Q: What surface of the target does this binder cover?

A: The target is the small subunit of bacterial exodeoxyribonuclease 7. The binder, an antibody Fv, covers its N-terminal loop and an adjoining helical face of charged, polar and aromatic side chains. All structures and binding effects here are computed predictions, not laboratory measurements.

Q: The target sequence is: MPAKKLTFEKAVSRLEEIAEKLESGELPLEESLKIFKEGIELSRWCSQVLNQTESDIKKLVKLEGKKFKLEALDLEAEDEA

The starting binder is: VH: QVQLVQSGAEVKKPGSSVKVSCKASGGSLSDYVVSWVRQAPGQGLEWMGWIIPKYEWVNYAQKFQGRVIITADESSNTAYMELNSLKSEDTAVYYCAKATPNFYFGVSDDGEEVEEIWGQGTMVTVSS VL: DIVLTQTPLSLPVSLGDQASISCRSSQSLLDNNGINFLHWYLQKPGQSPKLLIYKASNRASGVPDRFSGSGSGTDFTLKISRVEAEDLGVYFCSQTFNPNSITFGAGTKLELK

Predicted structure:
């Protein structure tokens, strides 16, 4: 089966799962280090997604500033590629 | 150190599919992000998607969403890219590239080395 | 998509010249941690691309120190202090600021006059 598409929602859900597992203290050291590293990488990926989303919002605000006003700055974060 | 060897050139008819392989030697793919990039003759580079085999995460460029499937088999240390519904404009050299995750998502001051290397390319020709 | 615009598209040189190639991004590639997600590649004829510079200014392993990268945000430069015959080919910039939509510049062909 193909790997799962990484989305922001899935990454956050996995991060929550990782945090719970690490807090339990029930994992062997090697397993704990593995999922900790996954958590760091997912966190970095999420941060870049948020940075890109912020850049997209700034572009929209700039475009609407040239076209007068944008009354609805409620742009939903894009979950998809 | 780690080398990527891709499968051989293919000639395909429109409407068919191709699956290109990318085998790593000298190290495991599981610690890397594997990207697929193509280059039509005389053209620039076009990213298709990536996979992180260790975590089984994948992402695709929007242009290829629905036509491309990127997979990896950790037991054979091989990544695959399958492109479906081939058209003549899909004629290109297809490259795999592996990189350490910090090339894509890393903080440069965490002490990890950045690695990024490419396979030799696989020519796929789509013609009637 | 993040558009990368390279100038010039063709750069004729003599061996030993200094060469300078520009890459301009349609948006800032500088993240909140001060990292610029802009990279440089060289593709020689008949070969796959090879990474030269990553994250704006870091030389990849095995890359001679005559290659240097600079710039931040939207404007980046690759410099070659003394062009050698093995440096000829097409140079691409690439961004990974958006890890879900990686893009490349159109390339700059470094060629002999």
């Amino acid at each position: 089966m193909p790997a799962k598409k990484l989305t922001f929602e899935k990454a956050v859900s996995r991060l929550e799962e990782i945090a719970e597992k690490l807090e339990s203290g029930e994992l062997p050291l090697e397993e704990s280090l593995k999922i900790f590293k996954e958590g760091i990488e997912l966190s970095r990926w999420c941060s870049q997604v948020l940075n890109q989303t912020e850049s997209d919002i700034k572009k929209l605000v700039k475009l609407e500033g040239k076209k007068f006003k944008l009354e609805a700055l409620d742009l939903e974060a894009e979950d998809e590629a | 150190q780690v080398q990527l060897v891709q499968s051989g050139a293919e000639v395909k008819k429109p409407g068919s599919s191709v699956k290109v392989s990318c085998k790593a030697s000298g190290g495991s793919l599981s610690d890397y992000v594997v990207s697929w990039v193509r280059q039509a003759p005389g053209q620039g580079l076009e990213w298709m998607g990536w996979i992180i085999p260790k975590y089984e995460w994948v992402n695709y460029a929007q242009k290829f969403q629905g036509r491309v499937i990127i997979t990896a088999d950790e037991s054979s240390n091989t990544a695959y890219m399958e492109l479906n519904s081939l058209k003549s404009e899909d004629t290109a050299v297809y490259y795999c590239a592996k990189a350490t995750p910090n090339f894509y998502f890393g903080v440069s001051d965490d002490g990890e080395e950045v690695e990024e290397i490419w396979g030799q390319g696989t020519m796929v020709t789509v013609s009637s | 998509d993040i558009v990368l615009t390279q100038t010039p598209l063709s750069l004729p040189v003599s061996l030993g010249d200094q060469a300078s190639i520009s890459c301009r991004s349609s948006q800032s590639l500088l993240d909140n941690n001060g990292i610029n997600f802009l990279h440089w590649y060289l593709q020689k004829p008949g070969q796959s691309p090879k990474l030269l510079i990553y994250k704006a200014s870091n030389r990849a392993s095995g890359v001679p120190d005559r290659f240097s990268g600079s710039g931040s945000g939207t404007d980046f430069t690759l410099k070659i202090s003394r062009v050698e015959a093995e440096d000829l080919g097409v140079y691409f910039c690439s961004q990974t600021f958006n890890p879900n939509s990686i893009t490349f510049g159109a390339g700059t062909k470094l060629e002999l006059k």

How are their residues told apart?

A: H: marks the binder's heavy chain and L: its light chain, while unprefixed residues belong to the target. Numbering is sequential along each chain. Each variant is made from the running best, initially the starting binder, and compared with it.

Q: True or false: H:E56K weakens binding.

A: True, it is predicted to weaken it. In CDR-H2, H:E56 rests against A3 and forms a backbone hydrogen bond with K4. With lysine, no reliable pose emerges. A positive charge may be unwelcome beside this lysine-rich loop, at least in this binder.

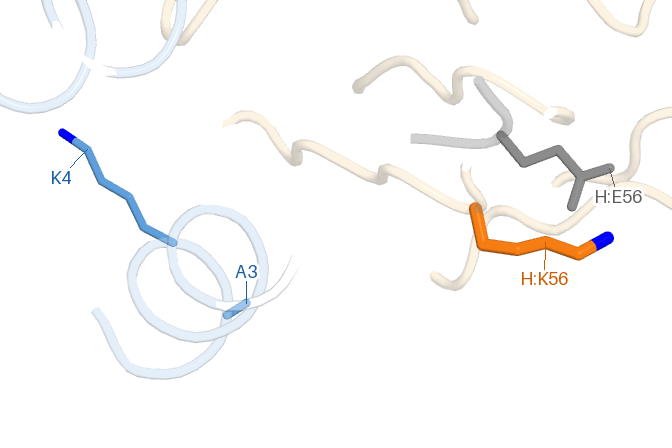
H:E56K near target A3 and K4, with the old side chain gray, the new one orange and target residues blue. In every panel, a dashed line is a polar contact in that particular model; the description keeps to bonds found in a majority of the models.

Q: I'm deciding whether to order H:Y55N. Does it bind better or worse than the running best?

A: Worse, by prediction. H:Y55, also in CDR-H2, lies against E38 and E41 and hydrogen-bonds to E41. The variant's placement is uncertain, but asparagine probably lacks the ring's reach and surface.

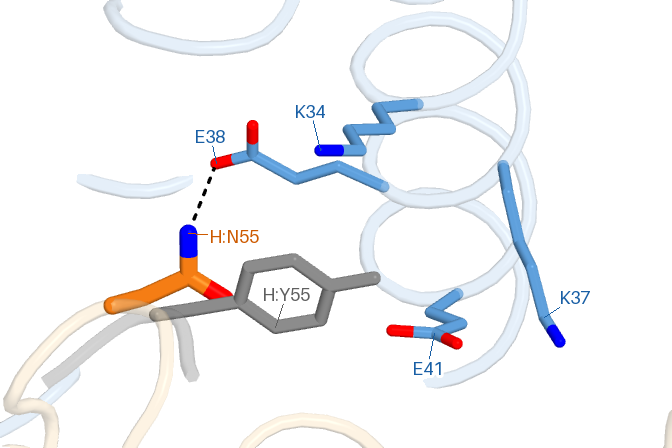
H:Y55N with target K34, K37, E38 and E41.

Q: Does L:N32S weaken or strengthen the grip?

A: It weakens the predicted grip. L:N32 in CDR-L1 hydrogen-bonds to N51. Serine is polar too, but may be too short to replace the amide, and the pose becomes doubtful.

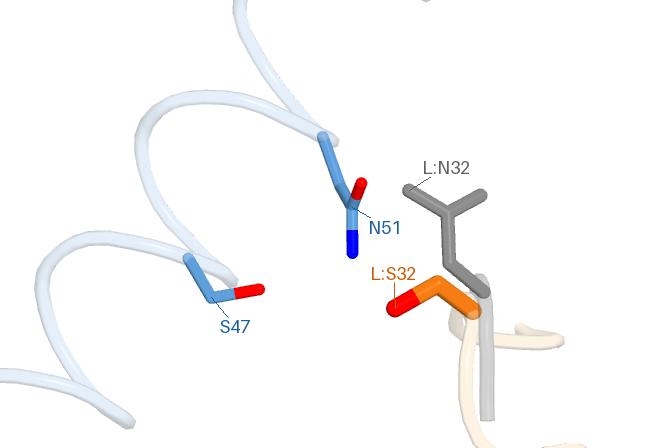
L:N32S, laid onto the earlier pose, near target S47 and N51.

Q: What would you anticipate from H:V107L, H:D110L, L:N32T and L:N98T together?

A: A decline in computed binding. In CDR-H3, H:V107 touches R44 and H:D110 forms a salt bridge with it. L:N32 bonds to N51, and L:N98 in CDR-L3 meets Q52. The variant has no trustworthy pose. Leucine cannot make that salt bridge, but no single change can be blamed.

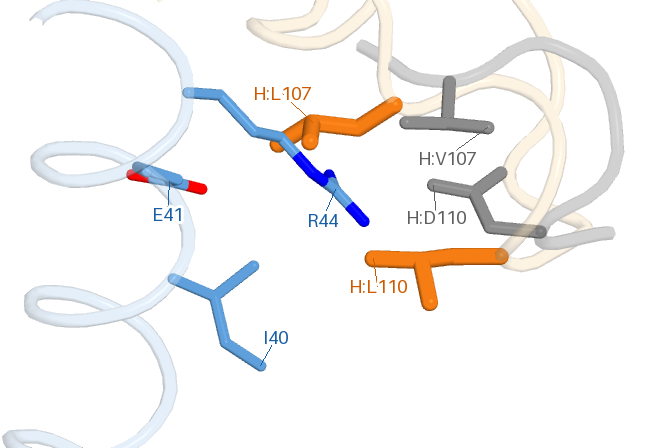
H:V107L and H:D110L, laid onto the earlier pose, near target I40, E41 and R44.

Q: True or false: H:F105D makes a weaker binder.

A: True, in the model. The CDR-H3 ring of H:F105 sits against R44 and W45. Aspartate could in principle pair with arginine, yet no convincing pose results, perhaps because a small charged group covers tryptophan poorly.

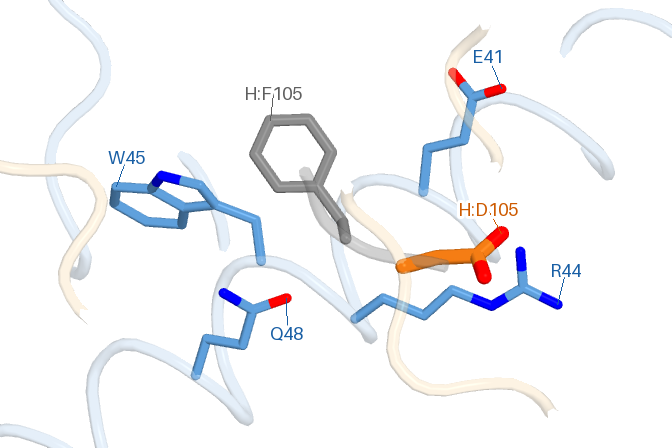
H:F105D, laid onto the earlier pose, near target E41, R44, W45 and Q48.

Q: If I order L:F97P, do I get better or worse binding?

A: Worse; predicted binding drops. L:F97 in CDR-L3 lies across N51 and Q52. Proline removes the ring and constrains the backbone, either of which could explain why this variant cannot be placed reliably.

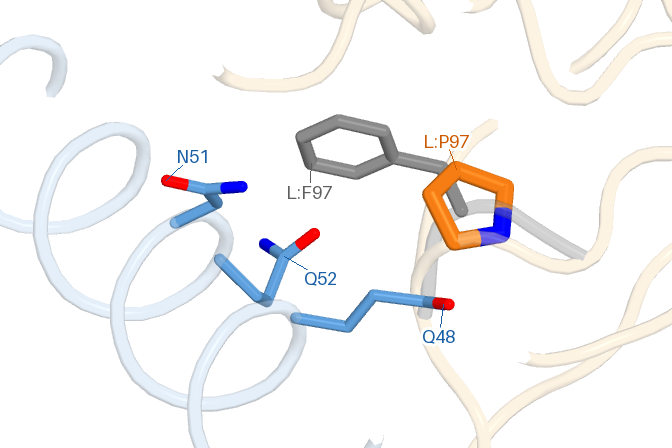
L:F97P, laid onto the earlier pose, near target Q48, N51 and Q52.

Q: Would H:F105L loosen or tighten the hold?

A: The model says loosen. Leucine keeps the position hydrophobic, but the fit against R44 and W45 gives way to an uncertain pose. Together with the aspartate result, this suggests that the flat aromatic ring matters.

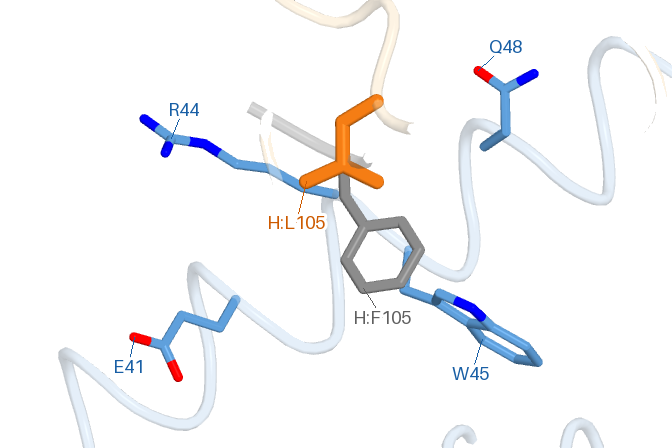
H:F105L with target E41, R44, W45 and Q48.

Q: What outcome do you expect from L:P99L?

A: A predicted decline. L:P99 in CDR-L3 nestles against W45 and Q48, whereas the leucine variant finds no dependable position. Proline may both shape the loop and fit compactly against the tryptophan.

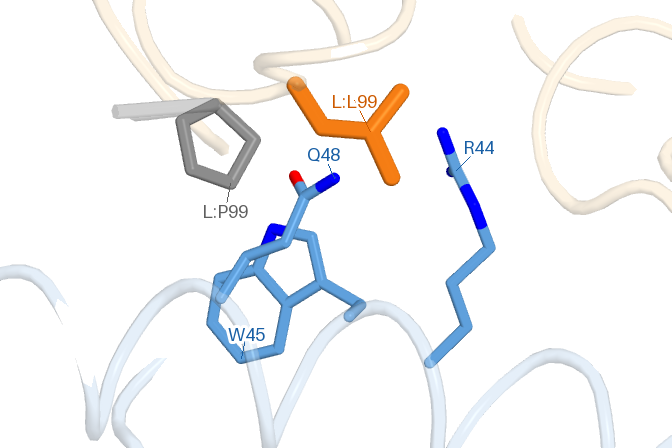
L:P99L with target R44, W45 and Q48.

Q: True or false: L:F97W reduces binding.

A: True, as computed. Tryptophan offers a larger ring to N51 and Q52, but leaves the pose unresolved. Since proline also loses here, phenylalanine's particular size and shape seem to suit the site.

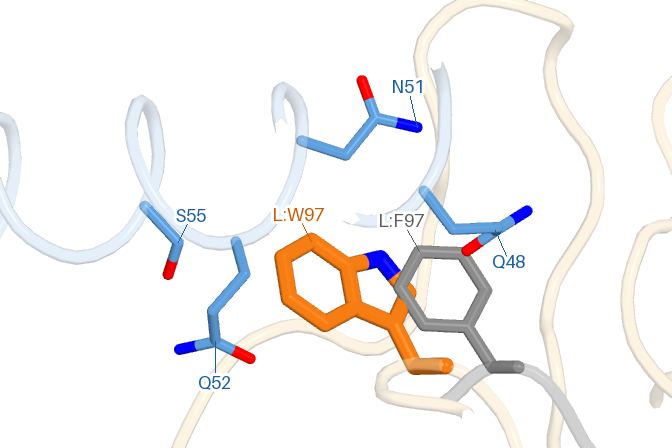
L:F97W with target Q48, N51, Q52 and S55.

Q: Would an H:G106R variant bind better or worse?

A: Worse, the prediction says. H:G106 in CDR-H3 only grazes R44 and Q48, and the variant's contacts are uncertain. Arginine may crowd the loop or repel R44. The starting binder remains the running best.

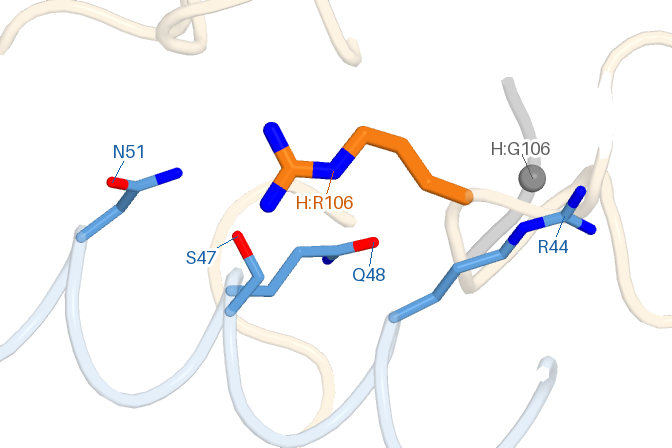
H:G106R, laid onto the earlier pose, near target R44, S47, Q48 and N51.

Q: Does H:P101H weaken or strengthen the grip?

A: It strengthens the modelled grip and becomes the running best. In CDR-H3, proline touches E41, while histidine holds no consistent contact. The pose shifts and L:F37 gains contact with R44. H:K54 loses K34, and hydrogen bonds from H:N59 to the L6 backbone and from the H:Y104 backbone to Q48 disappear. These contacts don't explain the gain, though removing proline may let the loop settle differently.

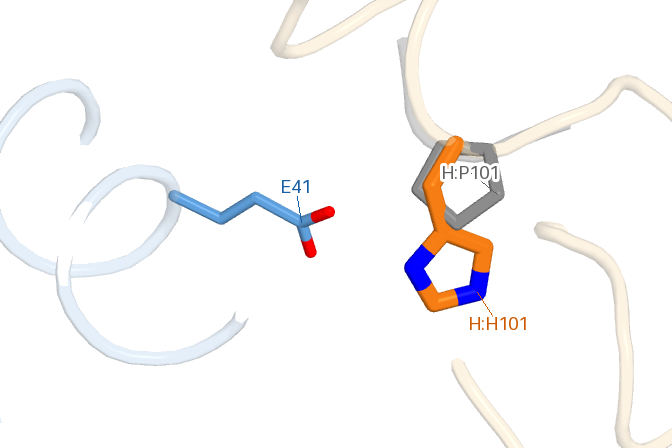
H:P101H near target E41, with the old binder laid onto the new pose.

Q: What would you anticipate from H:V58W?

A: A large drop in predicted binding. H:V58 in CDR-H2 lies along A3, K4 and K5, pairing its backbone with K4 and L6. With tryptophan there is no credible pose. In these surroundings, its bulk may disturb that pairing.

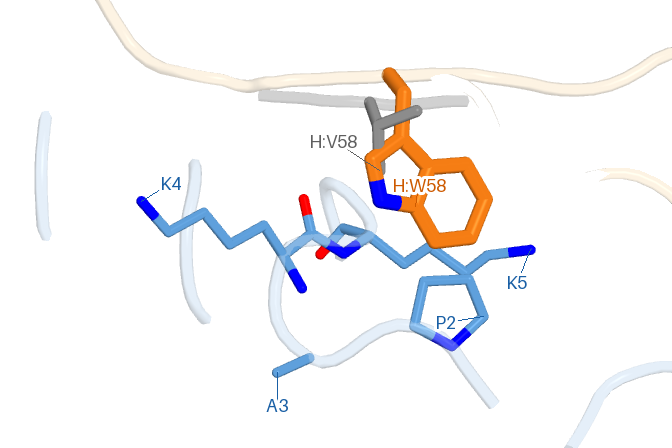
H:V58W with target P2, A3, K4 and K5.

Q: True or false: combining H:K54I, H:E56K, H:V58W and L:D31N weakens binding.

A: False, predicted binding is stronger, and all four changes join H:P101H in the running best. In CDR-H2, H:I54 touches K34, where lysine had no lasting contact. H:K56 keeps the A3 contact and K4 backbone bond and adds M1. H:W58 keeps valine's contacts and adds a hydrogen bond to the A3 backbone. In CDR-L1, L:N31 brushes Q48 and N51, where aspartate held nothing steadily.

The pose shifts again. H:D31 forms a salt bridge with K37, H:W57 reaches L42 and H:N59 regains its L6 bond, while L:F37 leaves R44. H:E56K and H:V58W each lost alone, so their effects appear to depend on context. Perhaps removing the charge at H:54 makes one at H:56 tolerable, but no variant isolates the cause.

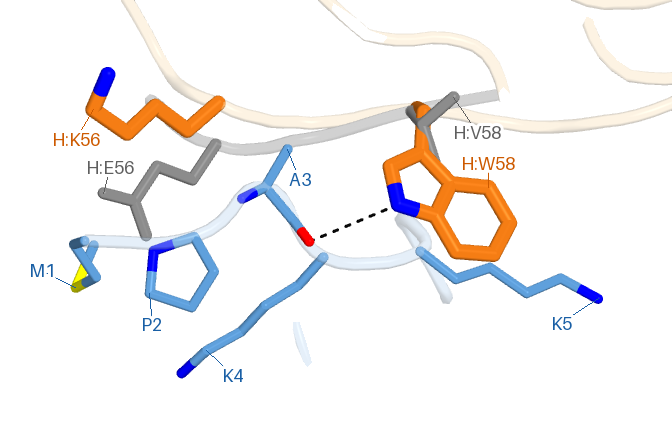
H:V58W and H:E56K with target M1, P2, A3, K4 and K5.

Q: I'm considering ordering L:N31Y. Better or worse than the running best?

A: Worse; computed binding falls. Tyrosine trades light contact with Q48 and N51 for packing against R44. H:I51 gains contact with A3, and H:Y55 touches and hydrogen-bonds to E41. However, the H:D31 salt bridge to K37, the H:W57 contact with L42 and the H:N59 bond to L6 are lost, which may outweigh those gains.

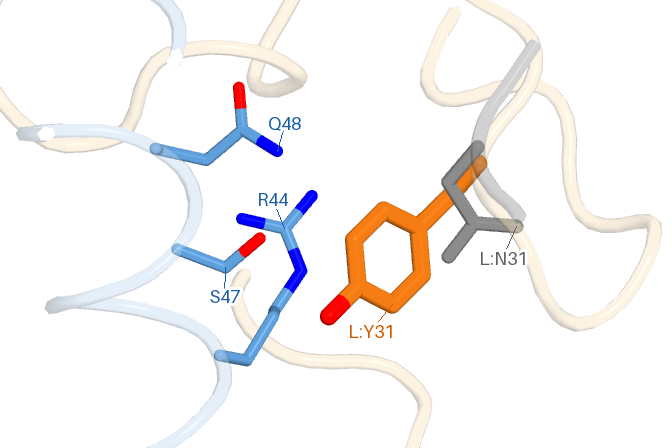
L:N31Y near target R44, S47 and Q48, with the old binder laid onto the new pose.

Q: Does H:V33T loosen or tighten the hold?

A: It is predicted to tighten it, and is carried forward. Neither valine nor threonine at this CDR-H1 position contacts the target consistently, but the H:G106 backbone gains a hydrogen bond to Q48. The effect is probably indirect, with the similarly sized but polar threonine perhaps adjusting neighbouring CDR-H3.

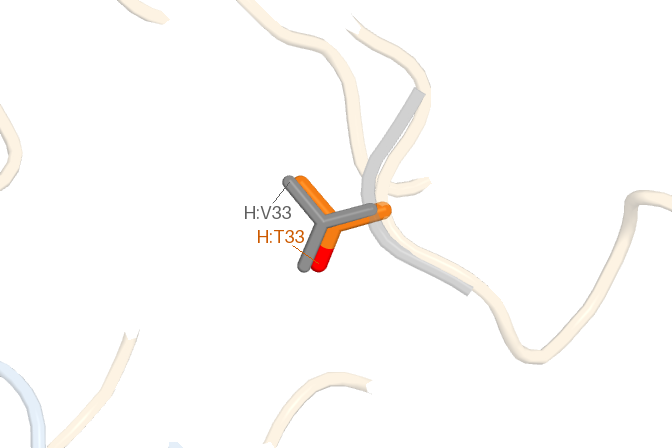
H:V33T, with no target residue close enough to be drawn.

Q: What outcome do you expect from L:N31H?

A: A decline in modelled binding. Asparagine only skims N51, whereas histidine hydrogen-bonds to S47 and N51 and presses against Q48 and N51. The L:N32 backbone also gains a bond to N51. These added contacts don't account for the loss, although both rings tried here fare worse than asparagine.

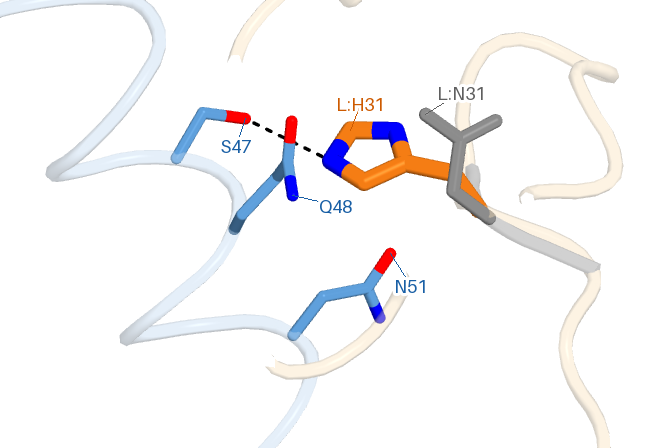
L:N31H with target S47, Q48 and N51.

Q: Which design is best overall?

A: The one carrying H:V33T, H:K54I, H:E56K, H:V58W, H:P101H and L:D31N. Its predicted binding is far better than the starting binder's, and its interface is modelled with confidence.

Its sequence is: VH: QVQLVQSGAEVKKPGSSVKVSCKASGGSLSDYTVSWVRQAPGQGLEWMGWIIPIYKWWNYAQKFQGRVIITADESSNTAYMELNSLKSEDTAVYYCAKATHNFYFGVSDDGEEVEEIWGQGTMVTVSS VL: DIVLTQTPLSLPVSLGDQASISCRSSQSLLNNNGINFLHWYLQKPGQSPKLLIYKASNRASGVPDRFSGSGSGTDFTLKISRVEAEDLGVYFCSQTFNPNSITFGAGTKLELK

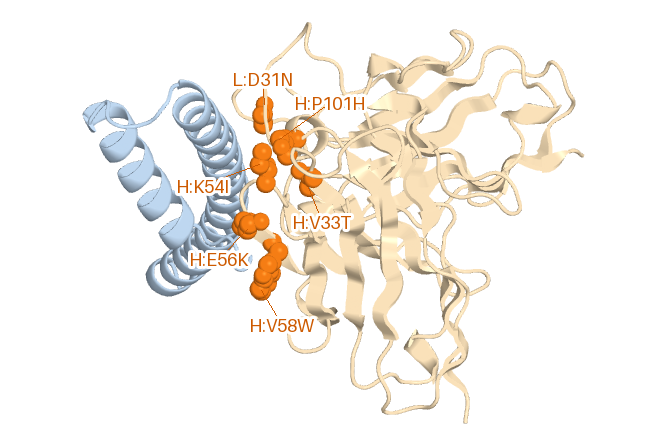
The whole final complex, with the target pale blue, the binder pale orange and side chains that differ from the start as orange spheres.

Q: What does this target want from a binder?

A: At the N-terminal loop, the predictions favor backbone pairing of H:56, H:58 and H:59 with K4 and L6, flanked by the broad rings of H:W50 and H:W57. They favor lysine at H:56 and tryptophan at H:58 only in the combination with H:I54 and L:N31.

On the helical face, they favor aromatic H:Y55 against E38, and H:F105 and compact L:P99 against W45. Q48 takes hydrogen bonds from the backbones of H:Y104, H:G106, L:T96 and L:F97. Farther along, phenylalanine at L:97 covers N51 and Q52, the L:N32 amide bonds to N51 and E54, and L:Q27 bonds to Q52, S55 and K59. Histidine at H:101, which ends up against E41, and threonine at H:33 are also preferred, possibly for their effects on loop shape.

The predictions argue against losing the rings at H:55 and H:105, swapping L:F97 for proline or tryptophan, shortening L:N32, or putting bulkier side chains at H:106, L:99 or L:31. Extra contacts alone do not ensure better predicted binding.